Target, Immunity protein 22: MKEKVYSIDNYWDMTVIEGMADFKDNPCYFVNIFSENQNDWTDEYLLTLLPEDILILGKEVWKYWLYWLATSKETKIPHPHDYADQRKNKSFENLLSVDQNPEEYIKAEHNYQNQIVFNDYLQSNSPTMKAKGLFSGKIDGTETFVEWLDEVPLL

Starting minibinder: MARSFSELSPRKQAFIKALHRLLQRRGGLRRRPKEEDVEAIIELFREYFRDSGEDIEEAEEEIRRLARGEISNASLIKAMVWYLAR

The two are predicted to dock like this:
């Protein structure tokens, strides 16, 4: 049964590394398992179930990343990782007061907060399933599907 | 962006695989990088690229910046593919 893929982070033209998809009608985050014996990526993934509100945050983070890729030369906003680094050292108000593009910094701040919540959820919630993932459809994630096989619950 | 993992040189591809293996061993791809992991990543970069013409200081700065960015180790690996493909 093919499940909907919500995002594929990094378009690996050989291997899907991470993303969000459905697993038996429940949203999940997935990440590839690297085989040390083969010194290569596998077709196996660790799955972490996502509450709907966390899925929404994850989609918004991905959407902002795409937005930044499309517009960054024109808006001159920092890469999202650089923005996050600056925010560790300066308050949002201080960043806003010295920048000429406050509307873009408001968007960057919203994404920064979403990213924190999403990553905190993943750090606090262990994967519960391992499965083989067969990906199909468009490589850019717009019409992408996955079939989960050989599911193994994790302890 | 048109650049991807398969367009990387064999040395760069080998580095990305070694990076994934390193971070998987050090607590998994879902975690944020720890400070000691950052140093291990930088040392791995030096091992793969010291004879290559890559700007080691620039890469070190990039790795430290990424690690401070509240990202997962998986996102750090993706960012390094993007960096190496430039």
């Amino acid at each position: 049964m093919k499940e909907k893929v919500y995002s594929i982070d990094n378009y690996w033209d050989m291997t899907v590394i991470e993303g969000m998809a459905d697993f038996k009608d429940n949203p999940c985050y997935f990440v590839n398992i690297f085989s040390e014996n083969q010194n290569d990526w596998t077709d196996e993934y660790l799955l972490t179930l996502l509450p709907e509100d966390i899925l929404i945050l994850g989609k918004e983070v991905w959407k902002y990343w795409l937005y930044w890729l499309a517009t960054s030369k024109e808006t001159k906003i920092p890469h999202p990782h650089d923005y996050a680094d600056q925010r560790k050292n300066k308050s949002f108000e201080n960043l806003l007061s010295v920048d000429q593009n406050p509307e873009e910094y408001i968007k960057a701040e919203h994404n920064y907060q979403n990213q924190i919540v999403f990553n905190d959820y993943l750090q606090s919630n262990s994967p519960t399933m391992k499965a083989k993932g067969l990906f199909s459809g468009k490589i850019d994630g717009t019409e992408t599907f996955v079939e989960w096989l050989d599911e193994v619950p994790l302890l | 962006m048109a650049r991807s993992f398969s367009e990387l040189s064999p040395r760069k591809q080998a580095f990305i695989k070694a990076l994934h293996r390193l971070l998987q061993r050090r607590g998994g791809l879902r975690r944020r990088p720890k400070e000691e992991d950052v140093e291990a990543i930088i040392e791995l970069f030096r091992e793969y690229f010291r004879d290559s013409g890559e700007d080691i200081e620039e890469a070190e700065e990039e790795i430290r910046r990424l690690a401070r960015g509240e990202i997962s180790n998986a996102s750090l690996i993706k960012a390094m593919v993007w960096y190496l493909a430039r």

All structures and outcomes here are computed predictions, and none has been confirmed by experiment.

Trial 1, R21I/I71L, reads as a predicted gain for binding over the starting design. Binder I21 lies against target F34 and E36, as the arginine does. Loop residue 71 leaves target H81 for Q115, I116 and N119, adding a backbone hydrogen bond to Q123. Either mutation could be responsible, and both go forward into the reference, the best design so far.

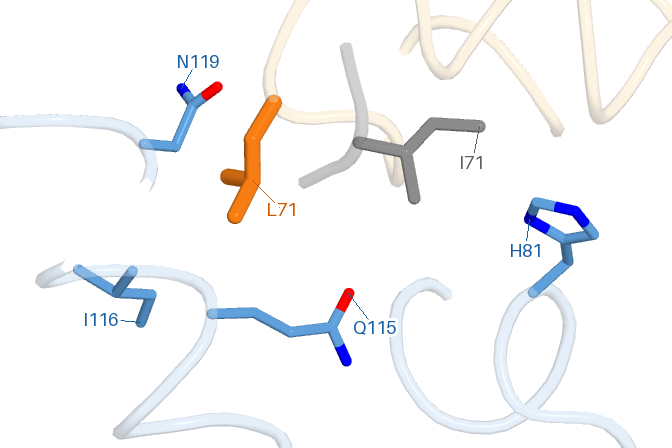
I71L is shown with target H81, Q115, I116 and N119, the old side chain in gray, the new one in orange and target residues in blue. These views use one predicted model apiece and draw its polar contacts as dashes; only those that persist from model to model count as bonds in the text.

With L29D, in trial 2, the target is expected to find the binder an essentially unchanged partner. Leucine and aspartate both only graze target V31, which may be why this loop position tolerates a charge. The reference keeps L29.

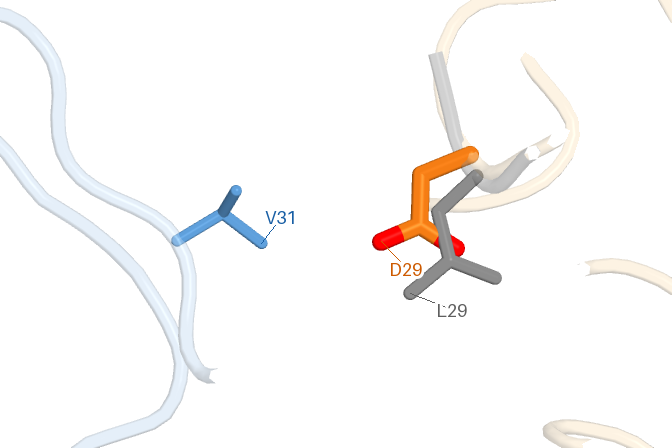
L29D is shown beside target V31.

Compared with the reference, trial 3's F5R/K17Y shows a large loss of predicted affinity. In the reference, binder F5 nestles against target Y11, M14 and W41, while binder K17 lies along target F34 and W41 and pairs with D40. The variant cannot be placed reliably. A charge in a hydrophobic patch and a missing salt bridge are both plausible causes.

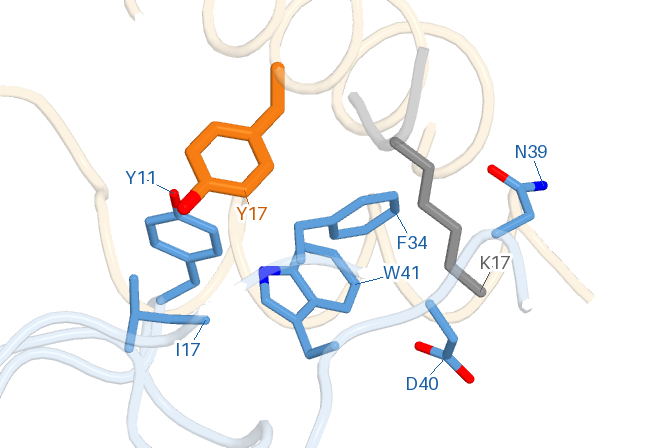
K17Y is overlaid on the earlier design's pose, near target F34, D40 and W41.

Modelled binding after G69L/S72T, trial 4, is far worse than that of the reference. Binder G69 only skims target A84, D85 and K88, and binder S72 brushes target N119. The variant yields no dependable complex. The loop may need glycine's small size or backbone freedom, but this trial cannot separate the mutations.

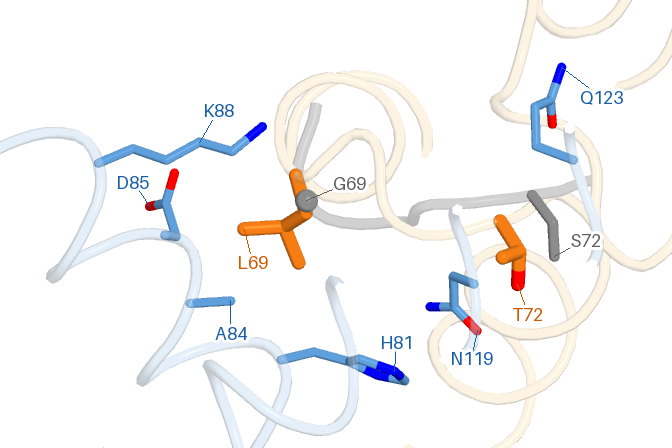
G69L/S72T is shown with target A84, D85, K88 and N119.

For R30T/L71I, trial 5, the affinity prediction is an improvement over the reference. Binder R30 touches target Y29, L122 and P127 and hydrogen-bonds to T48 and nearby backbone, whereas T30 retains only Y29. Its binder neighbours R31 and R32 engage target Q123, however. Binder I71 returns to target H81, and binder E70 gains a salt bridge to target K88. These shifts may outweigh the lost contacts. The reference is now the starting design plus R21I/R30T.

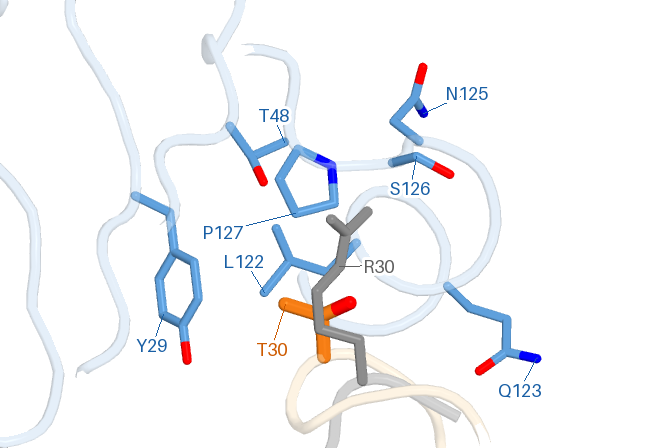
R30T is shown with target Y29, T48, L122, Q123 and P127.

Trial 6 enters T30R as a predicted regression from the reference. The arginine recovers its contacts with target L122, N125 and P127, so the contacts do not explain the result. This single reversal does show that threonine is favored in this background, and T30 stays.

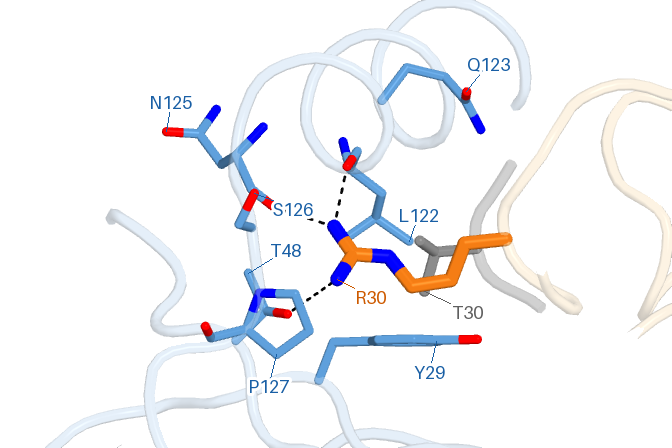
T30R is shown with target Y29, L122, N125 and P127.

I read K17N, trial 7, as a large loss for predicted binding. On helix 1, binder K17 rests against target F34 and W41, hydrogen-bonds to the N39 backbone and forms a salt bridge with D40. The variant has no trustworthy placement. Short, neutral asparagine probably cannot replace either lysine's hydrocarbon stem or its charged tip.

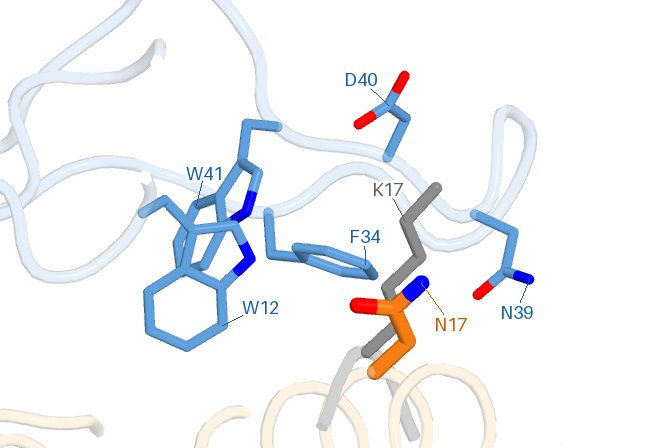
K17N is shown with target F34, N39, D40 and W41.

With R68V, in trial 8, the target is expected to find the binder a looser partner. Binder R68, on helix 3, forms a salt bridge with target D85, while valine offers only a backbone hydrogen bond to target K88. Binder E70 also loses its links to target K88 and N119. The missing charge pairs likely account for the decline.

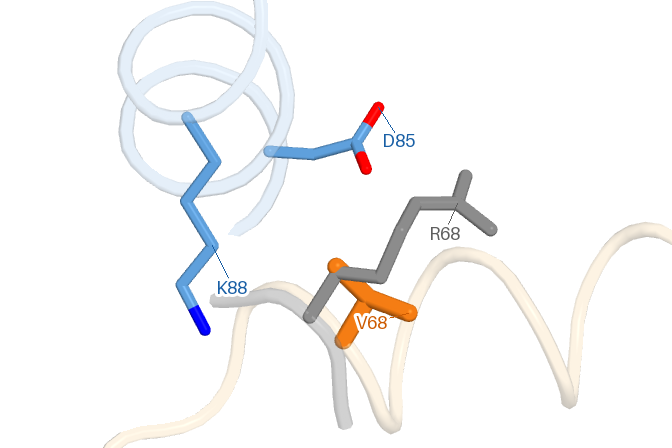
R68V is shown with target D85 and K88.

Against the reference, the binder carrying F5M in trial 9 shows a steep drop in computed affinity. Binder F5 sits against target W12 and W41 here. Methionine keeps W41 but trades W12 for Y11 and M14, with a backbone hydrogen bond to D13. Since contact persists, a flat ring may simply suit these tryptophans better than a flexible chain.

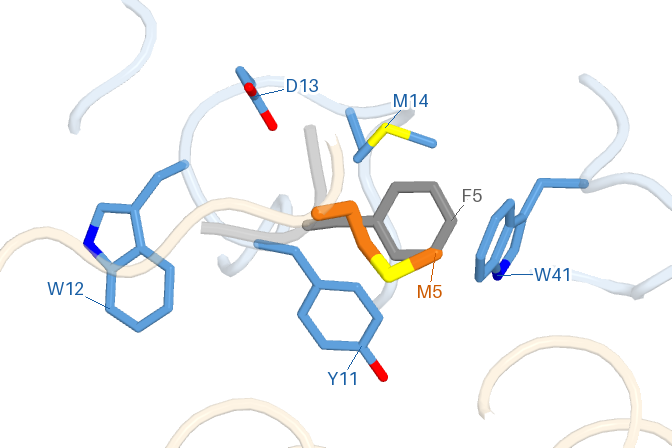
F5M is shown with target Y11, W12, D13, M14 and W41.

Predicted binding after T30R/K78R, trial 10, is far worse than the reference's. Binder R30 again reaches the backbone of target L122 and N125. On helix 4, binder R78 preserves lysine's salt bridge to target D9 but loses the backbone hydrogen bond to Y11, and binder E70 parts from target K88. The loss exceeds that of T30R alone, suggesting that the bulkier charged group at 78 adds a cost, at least in this pairing.

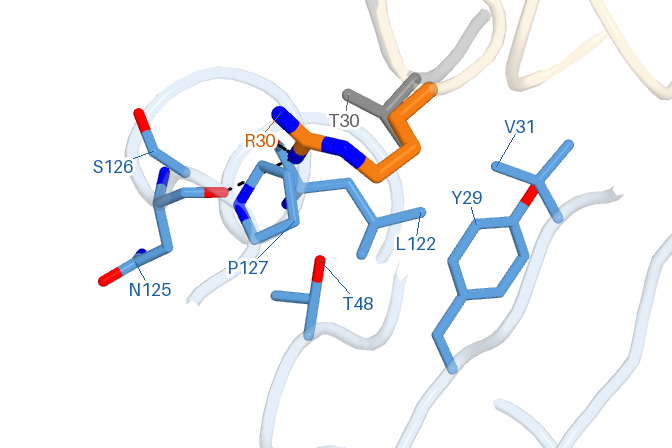
T30R is shown with target Y29, V31, L122, N125 and P127.

For A74W, trial 11, the affinity prediction is a sharp decline from the reference. Binder A74, on helix 4, lightly touches target Y11, E18, Y29 and V31. Tryptophan reaches target I17, but binder L29, R32 and E70 lose contacts with target V31, Q123 and K88, respectively. Such scattered losses suggest that the large ring disturbs how the binder sits.

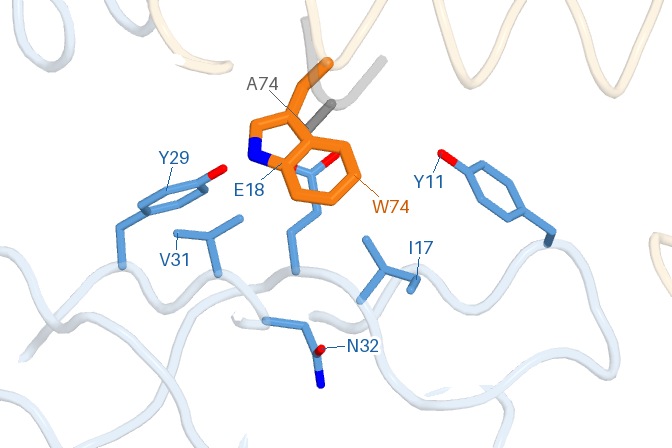
A74W is shown with target Y11, I17, E18, Y29 and V31.

Trial 12 enters M1F/S4T as a computed regression from the reference. Binder F1 finds target L69, where methionine has no consistent partner, and binder T4 keeps serine's hydrogen bond to target D13 while pressing against it. Binder S6, though, loses its backbone bond to that aspartate, and binder E70 its salt bridge to target K88. These losses may matter, but neither mutation can be singled out.

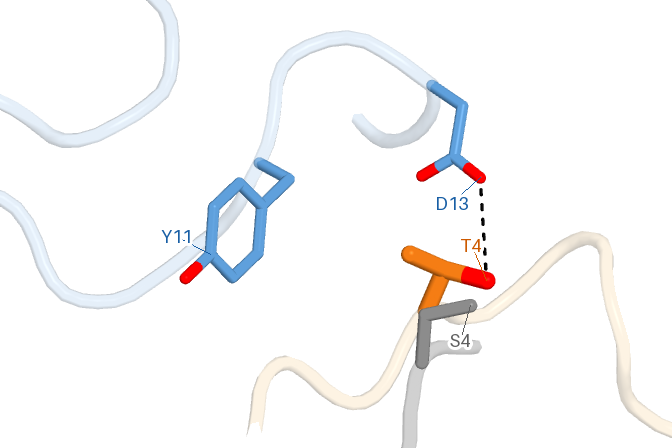
S4T is shown with target Y11 and D13.

As I see it, H20F in trial 13 is a gain for predicted binding. Binder H20, on helix 1, touches target F34 and W41 and hydrogen-bonds to the latter. Phenylalanine gives up that bond, stays against both rings and adds target I17. This hydrophobic patch appears to reward nonpolar contact more than the hydrogen bond. H20F joins the reference.

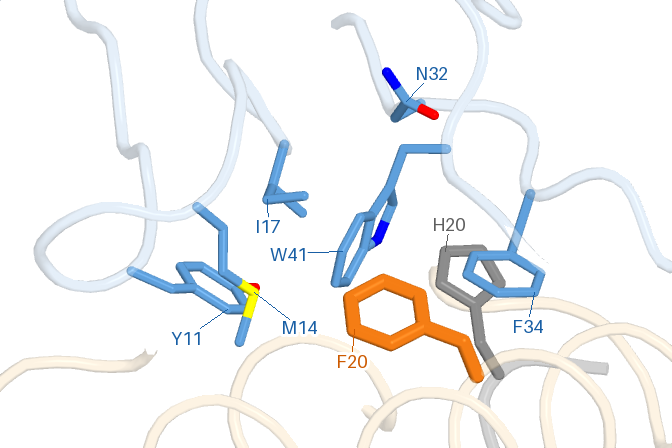
H20F is shown with target Y11, M14, I17, F34 and W41.

With I71Q, in trial 14, the target is expected to find the binder much the same partner. Binder I71 touches target H81 and Q115 and makes a backbone hydrogen bond to N119, while glutamine lies against Q115 and N119. This fairly polar surface seems to accept either side chain, and the reference keeps I71.

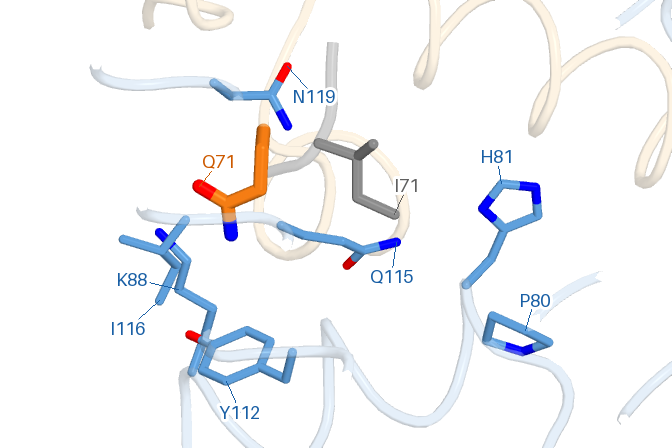
I71Q is shown with target H81, Q115 and N119.

Compared with the reference, the binder carrying S72T in trial 15 shows a gain in modelled affinity. Serine only brushes target N119, whereas threonine settles against it, plausibly through its extra methyl group. The gain comes despite binder I71 and I77 losing contact with target Q115 and Y11, and S72T is kept. This points to G69L as the likely problem in trial 4, although the backgrounds differ.

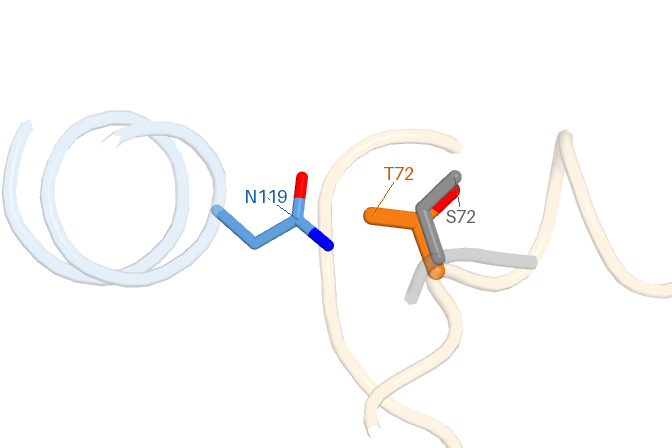
S72T is shown beside target N119.

The best design overall carries H20F/R21I/R30T/S72T. It has a confidently modelled interface and is predicted to bind far better than the starting design.

Its sequence: MARSFSELSPRKQAFIKALFILLQRRGGLTRRPKEEDVEAIIELFREYFRDSGEDIEEAEEEIRRLARGEITNASLIKAMVWYLAR

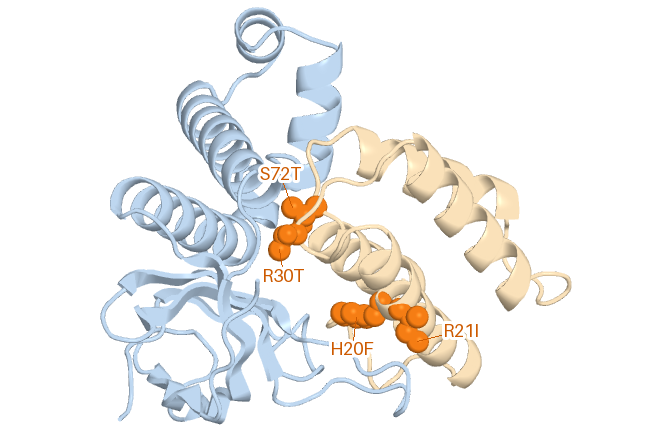
The final complex is shown with the target in pale blue, the binder in pale orange and the side chains of H20F/R21I/R30T/S72T as orange spheres.

The predictions favor a binder that covers the target's aromatic surface around W12, F34 and W41. That means phenylalanine at binder positions 5 and 20, and lysine at 17 to lie along the rings and reach target D40. Binder I21 borders this patch, though its own contribution is not isolated. Around it, the favored design pairs binder R25, R32, R65, R68 and K78 with target E36, D120, D82, D85 and D9, respectively. It also pairs binder E70 with target K88, a bridge absent from several weaker variants.

In the binder's loops, the predictions prefer threonine at 30 and 72, while 29 tolerates aspartate and 71 glutamine. They argue against methionine at 5, asparagine at 17, valine at 68 and a large ring at 74, and less directly against leucine at 69 and arginine at 78. They also disfavor arginine at 30, even though it touches more of the target than threonine does.